Student: An arginine on the target, sulfurtransferase complex subunit TusD, sits among a glutamate, a proline and another arginine from an 85-residue minibinder.

The target sequence is: MKIGVMVLEGPYQHQAADSAYHFVKAALARGHEITGIFLFTDGVNLANRFISPPGERNLSEMYDELAGQGIDVVACTACAKFRGMKRDLAAANIRLSGLGSLAEMLQNSDRFVTFGD

The starting binder is: GGKTLVYEKTYEYEGKKYTVRIEKRALGSINLAIEEDEYPIASVRAKNPEEVLKRFLKIIKEGIPLEVIKRIDWKEVREALLAAQ

Predicted structure:
């Protein structure tokens, strides 16, 4: 099954980023394909490599690691610009792109799952 | 994943800087992106350079002035994508 994922909340706000991460790992372990993870609204903050609080798991690194493994992790550029996220703030492997890339991801997915409000 | 910058060119239009960037990525993929004043607008990442260019041309209509699209040397971009393969 081809599954796309959207994340609407940033790191350390609520459980959405952690839940989506574990969903992706479980889906892959069951032999599903992840067409991509689209970081939208506050979720774009997961692409900010400088959000690294001491004593906490580094969620940006975890999402960047997924991207480095070949999963298409995309942060919405309009949302990122609204939040002042220039290119140099972005994690190394996360792709920054607009709603055209979301449309492609939706078209390639059998299911599309949203985490967060 | 290491990345290697293969191509970078900046176009100035109406007080803003538009930068086209091509990077070779880990696992053999190629990333083609455009930004405005260091804010990313769009990017495509795939292993096949022709796929990268085709998809990129499809999605860049939004957020990029037509005059900038016309000024980009698409032949040079295509050649850089092929060289990154």
């Amino acid at each position: 099954m081809k599954i796309g994922v959207m994340v609407l909340e940033g790191p350390y706000q609520h459980q959405a980023a952690d839940s989506a991460y574990h969903f992706v790992k479980a889906a892959l372990a069951r032999g599903h394909e992840i067409t991509g993870i689209f970081l939208f609204t506050d979720g774009v903050n997961l692409a900010n490599r400088f959000i690294s609080p001491p004593g906490e798991r580094n969620l940006s690194e975890m999402y960047d690691e997924l991207a480095g493994q070949g999963i298409d992790v995309v942060a919405c550029t309009a949302c990122a610009k609204f939040r002042g996220m220039k290119r140099d703030l972005a994690a190394a492997n996360i792709r920054l792109s607009g709603l055209g890339s979301l449309a492609e991801m939706l078209q390639n997915s059998d299911r599309f799952v949203t985490f967060g409000d | 994943g290491g990345k290697t910058l293969v191509y970078e060119k900046t176009y100035e239009y109406e007080g803003k800087k538009y930068t086209v960037r091509i990077e070779k990525r880990a696992l053999g993929s190629i990333n083609l992106a455009i930004e405005e004043d260091e804010y990313p607008i769009a990017s495509v990442r795939a292993k096949n350079p022709e796929e990268v260019l085709k998809r990129f041309l499809k999605i860049i209509k939004e957020g990029i002035p037509l005059e900038v699209i016309k000024r980009i040397d698409w032949k040079e971009v295509r050649e850089a994508l092929l060289a990154a393969q």

How do they fit together?

Tutor: That is target Arg87, which forms a salt bridge with binder Glu35. Nearby, the binder's fourth strand runs along target Arg95 to Ser97. The structures and outcomes here are all computed, with each effect judged from a predicted interface and nothing measured in a lab.

Student: Call the best design so far the template. How does the first trial, Tyr39Ile/Ala42Tyr, fare?

Tutor: On the fourth strand, Tyr39 rests against target Lys81, Gly84, Met85 and Lys86, while Ala42 grazes target Leu96 and Ser97. The pair is expected to hurt. No reliable complex emerges; lost aromatic packing or crowding at 42 could be responsible.

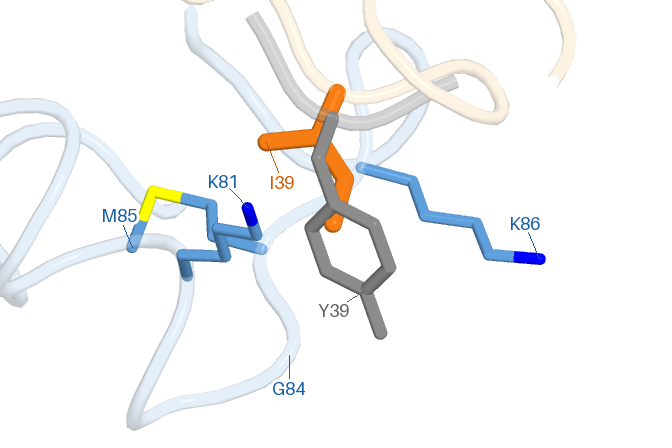
Tyr39Ile is shown with the old side chain gray, the new one orange, and target Lys81, Gly84, Met85 and Lys86 blue. In every panel, a dashed line is a polar contact in that particular model; a bond that most other predictions lack is treated as absent in the text.

Student: What about Gly1His/Ala42Trp?

Tutor: Gly1, at the binder's tip, has no lasting target contact, and Ala42 lightly meets the target strand. This design comes out behind in the prediction and cannot be placed with confidence. Tryptophan may be too bulky, though neither replacement is isolated.

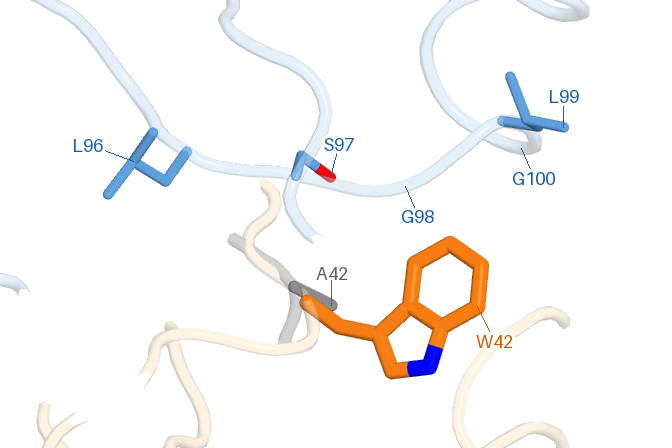
Ala42Trp appears beside target Leu96 through Gly100.

Student: And Leu27Asn/Ile41Glu?

Tutor: Leu27, in a loop, skims target Gly68, Gln69 and Gly70; Ile41, on the fourth strand, hydrogen-bonds through its backbone to target Thr77. The pair is expected to enhance affinity and becomes the template. Glu41 keeps that bond, adding a salt bridge to target Lys81 and a backbone bond to target Gly98, while Asn27 makes no stable contact. Charge pairing plausibly contributes, but the two changes share the credit.

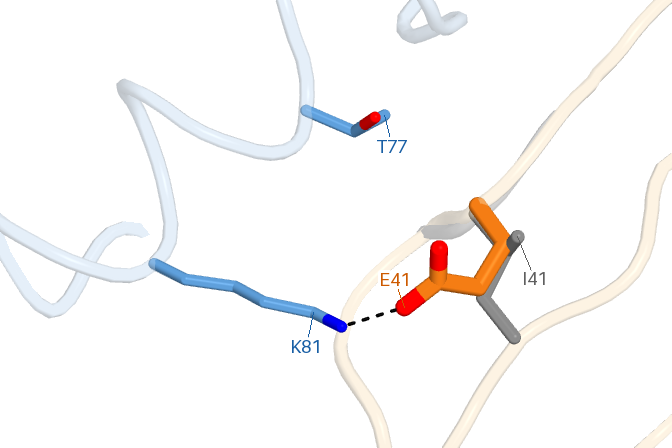
Ile41Glu is drawn with target Thr77 and Lys81.

Student: What does Asp37Glu do?

Tutor: Loop residue Asp37 has no steady partner on the target. Lengthening it is computed to be unfavorable. Glu37 finds no partner either, but target Thr77 trades its bond to the binder's Glu41 backbone for one to Pro40, and binder Ser43 stops leaning on target Arg95. The longer side chain may shift the neighboring strand.

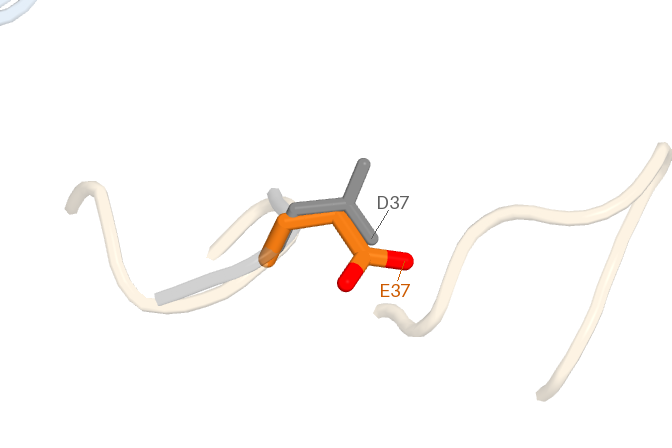
Asp37Glu is shown with no target residue close enough to draw.

Student: How about Ile30Leu?

Tutor: Ile30, on the third strand, does not engage the target. The prediction is essentially unchanged, so the template stays. Leucine is similarly hydrophobic and equally uninvolved.

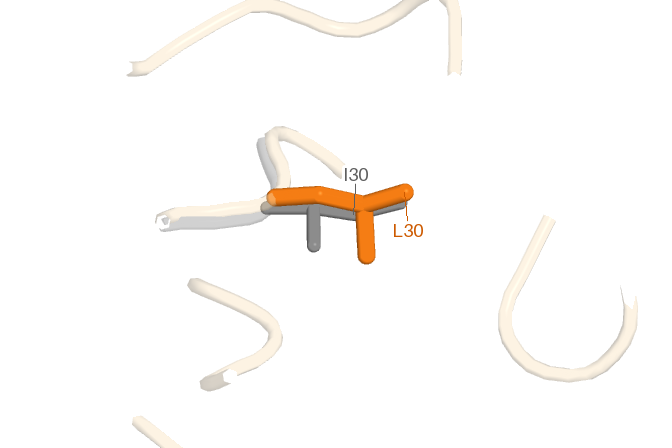
Ile30Leu appears without nearby target residues.

Student: What happens with Arg45Glu?

Tutor: Arg45, on the fourth strand, hydrogen-bonds to the backbone of target Asn93 and lies against target Arg95. Reversing its charge is expected to reduce affinity. No dependable pose results. Glutamate might seem a natural partner for Arg95, but it is shorter and cannot donate a hydrogen bond to a backbone carbonyl, which may matter more.

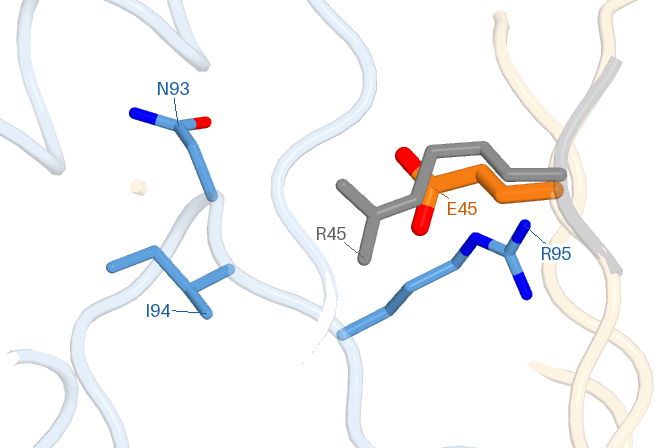
Arg45Glu is drawn beside target Asn93, Ile94 and Arg95.

Student: And Ala42Pro?

Tutor: In this template, Ala42 brushes target Leu96, Ser97 and Gly98. Proline comes out far behind in the prediction, leaving the binding arrangement uncertain. With its constrained ring and no backbone amide hydrogen, it probably disrupts the fourth strand.

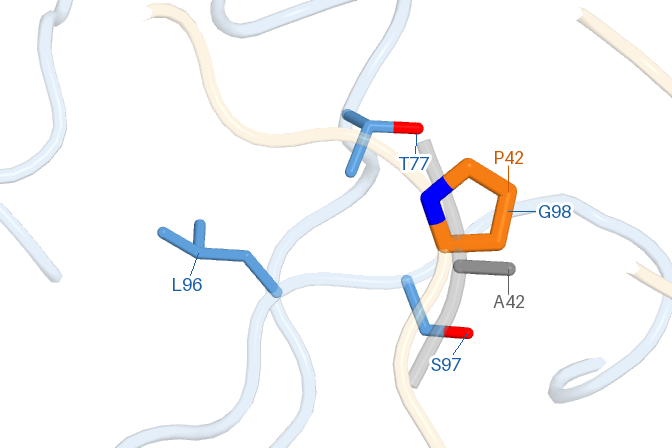
Ala42Pro is shown with target Thr77, Leu96, Ser97 and Gly98.

Student: What comes of Tyr39Gly/Ala42Tyr?

Tutor: Tyr39 still covers target Lys81 and the Gly84 to Lys86 loop, with Ala42 at the edge of the target strand. The combination is expected to hurt greatly, and no trustworthy complex forms. Glycine removes the ring and may loosen the strand, while tyrosine may crowd position 42.

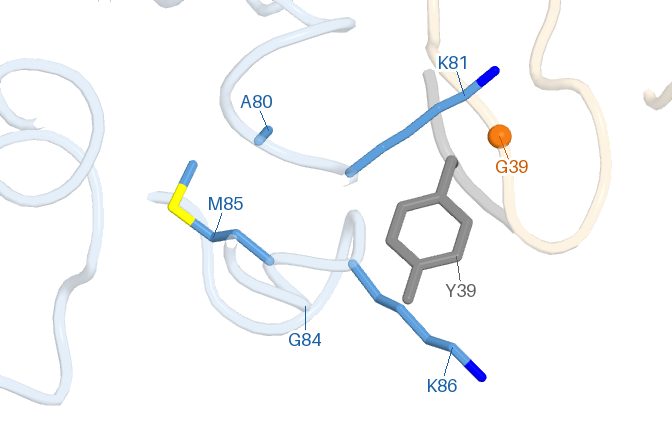
Tyr39Gly is laid onto the earlier design's pose near target Ala80, Lys81, Gly84, Met85 and Lys86.

Student: How does Asn31Gln/Ala46Ser compare?

Tutor: Asn31, on the third strand, just reaches target Arg95; Ala46, on the fourth, has no regular contact. Together the replacements are computed to be favorable, and both enter the template. Gln31 still only grazes Arg95, Ser46 gains no partner, and binder Tyr39 loses its packing with target Met85. These contacts do not explain the gain.

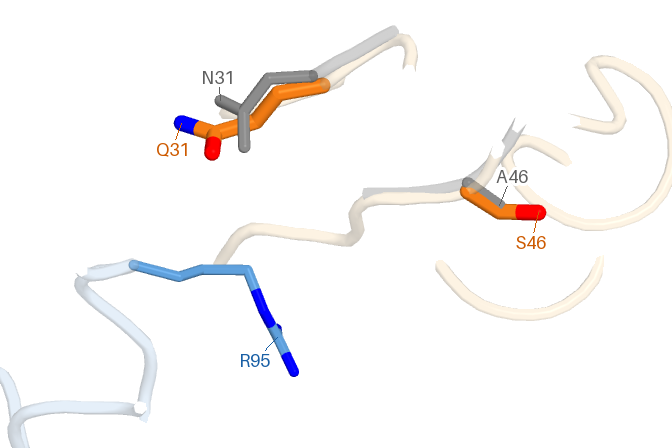
Asn31Gln/Ala46Ser appears with target Arg95.

Student: What about Pro40Tyr/Arg45Tyr?

Tutor: Pro40, on the fourth strand, nestles against target Arg87 and Leu96, and Arg45 meets target Asn93 and Arg95. This trial comes out behind in the prediction. Both tyrosines preserve those contacts, and others appear, including binder Lys3 against target Ala92. However, binder Arg25 loses its bond to the Ala92 backbone, and binder Ser43 its packing with Arg95. The rings may seat the binder less well.

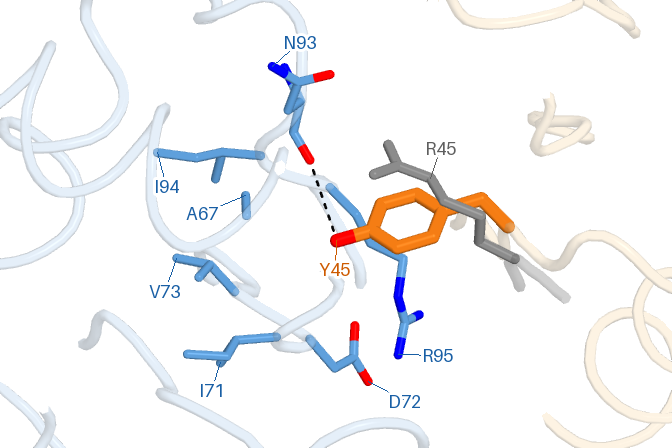
Arg45Tyr is shown among target residues including Asp72, Asn93, Ile94 and Arg95.

Student: And Glu38Lys/Ser43Asn?

Tutor: Loop residue Glu38 forms a salt bridge with target Lys86. Ser43, on the fourth strand, touches target Arg95, bonds through its backbone to Arg95 and Ser97, and bonds through its hydroxyl to the target's Leu96 backbone. The pair is expected to reduce affinity sharply. No convincing pose remains. Lysine may repel Lys86, and asparagine may not fit where serine does.

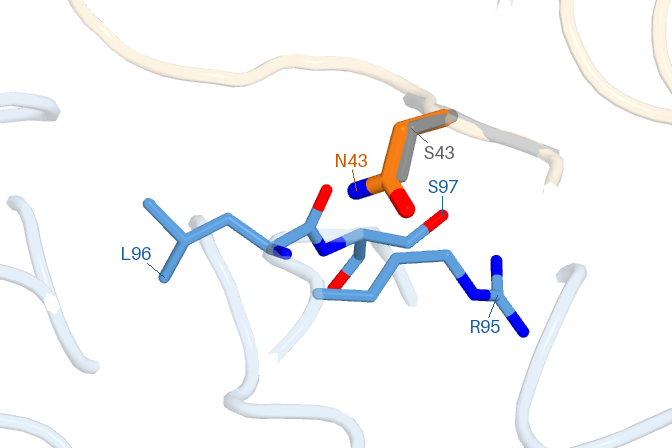
Ser43Asn is overlaid on the earlier design's pose beside target Arg95, Leu96 and Ser97.

Student: What does Pro40Tyr/Ser43Phe give?

Tutor: Pro40 sits against target Arg87 and Leu96, and Ser43 bonds along the target strand. Replacing both is computed to be strongly unfavorable, with no settled placement. Tyr40 allowed a pose earlier, so suspicion falls on the large phenylalanine, although this trial cannot separate them.

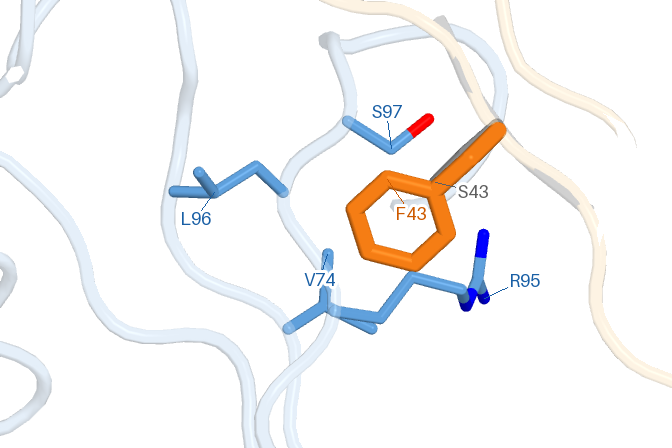
Ser43Phe is placed on the earlier design's pose with target Val74, Arg95, Leu96 and Ser97.

Student: How about Tyr39Gly/Glu41Arg?

Tutor: Tyr39 contacts target Lys81, Gly84 and Lys86, while Glu41 pairs with that same Lys81 and bonds to target Thr77. The design comes out far behind in the prediction and lacks a credible pose. Losing the ring and putting a positive charge near Lys81 could both contribute.

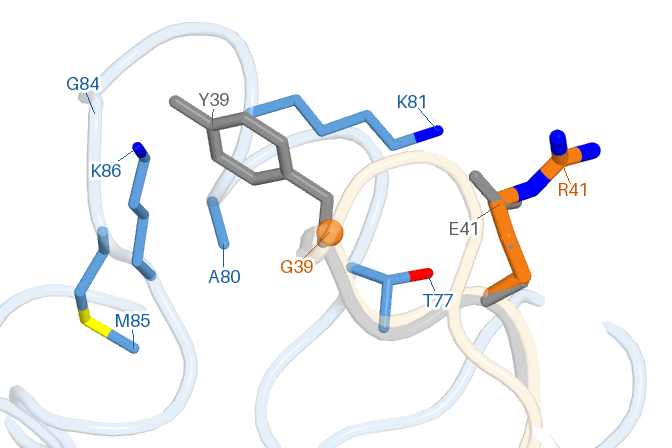
Tyr39Gly/Glu41Arg is laid onto the earlier design's pose near target Thr77, Ala80, Lys81 and Gly84 through Lys86.

Student: What happens with Ile60Ala?

Tutor: Ile60, in the binder's first helix, has no persistent target contact. Trimming it is expected to help greatly, and this becomes the template. Ala60 also stays off the target, but contacts change elsewhere. Binder Asp37 takes over from Glu38 in pairing with target Lys86, and binder Arg21 and Lys3 draw close to target Arg87 despite their like charges. Binder Glu41 loses its bond to target Thr77, and Ser43 its packing with target Arg95. The helix may settle differently within the binder, though the contacts do not clearly explain so large a gain.

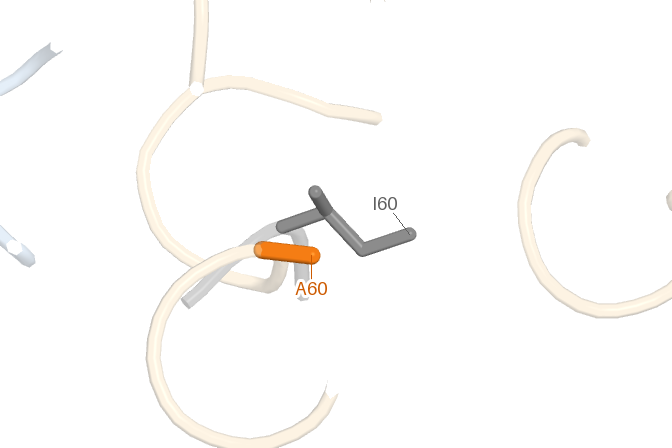
Ile60Ala is shown with no target residue in drawing range.

Student: And Ser43Leu?

Tutor: Ser43 retains its hydrogen bonds to target Arg95, Leu96 and Ser97. Leucine is expected to reduce affinity substantially. It keeps the bonds made by the binder backbone and presses against Arg95, but loses the side-chain bond to Leu96. The contacts just gained by binder Lys3, Arg21 and Asp37 vanish, and Glu38 again pairs with target Lys86. Extra packing apparently cannot substitute for a small hydroxyl-bearing side chain.

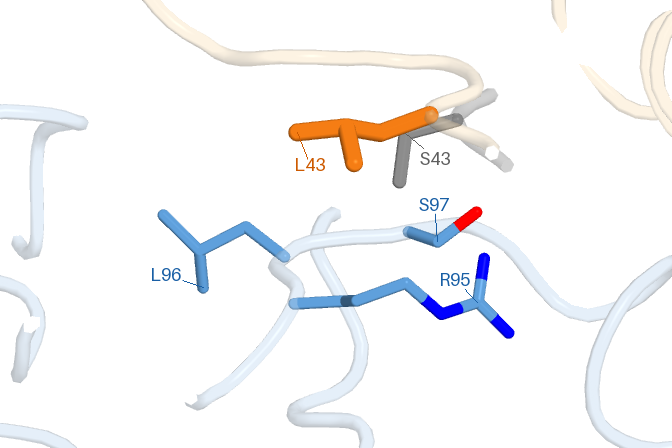
Ser43Leu appears beside target Arg95, Leu96 and Ser97.

Student: What about Ser43Tyr?

Tutor: The same serine, bonded to target Arg95 through Ser97, is replaced. Tyrosine is computed to be highly unfavorable, and its complex is unresolved. Its hydroxyl sits beyond a bulky ring, probably too far out to mimic serine's.

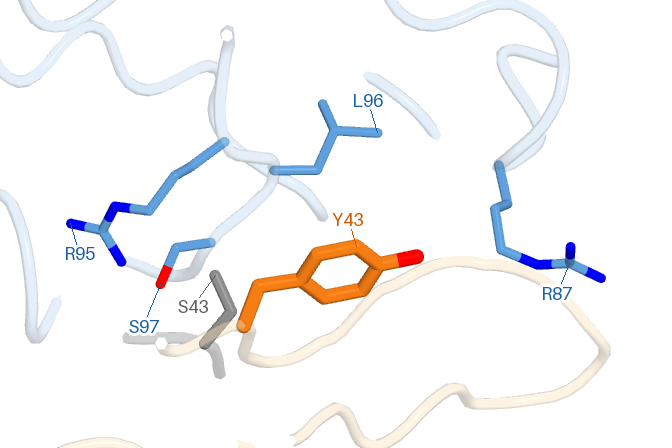
Ser43Tyr is drawn with target Arg87, Arg95, Leu96 and Ser97.

Student: Which design is best overall?

Tutor: The template carrying Leu27Asn/Asn31Gln/Ile41Glu/Ala46Ser/Ile60Ala comes out far ahead of the start in the prediction, with a confidently modelled interface.

Its sequence is: GGKTLVYEKTYEYEGKKYTVRIEKRANGSIQLAIEEDEYPEASVRSKNPEEVLKRFLKIAKEGIPLEVIKRIDWKEVREALLAAQ

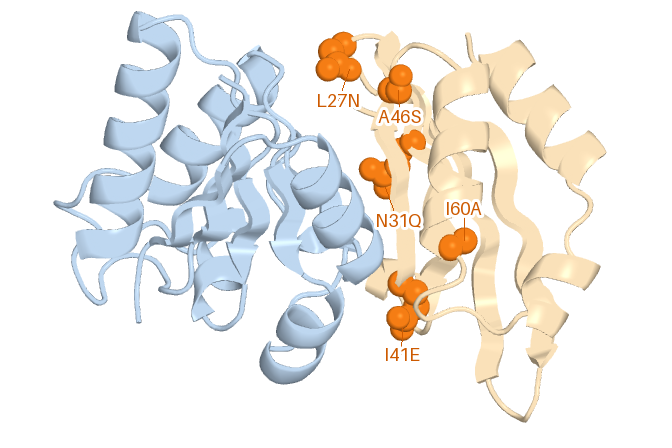
The whole final complex shows the target pale blue, the binder pale orange, and side chains that differ from the start as orange spheres.

Student: So what does this target want from a binder?

Tutor: The predictions favor an intact fourth strand bonded along target Arg95 to Gly98. On the binder, that means an aromatic Tyr39 against the target's Lys81 to Lys86 stretch, a compact Pro40, an acidic Glu41 facing Lys81, a small Ala42, a small hydrogen-bonding Ser43, and a long hydrogen-bond donor in Arg45. Binder Glu35, Glu36 and Asp37 complement target Arg87, Lys81 and Lys86, and alanine is preferred to isoleucine at binder position 60, outside the contact surface.

The predictions argue against larger side chains at 43, proline at 42, and glutamate at 37 or 45. Less certainly, because those replacements come in pairs, they also disfavor large rings at 42, losing the ring at 39, and positive charges at 38 or 41.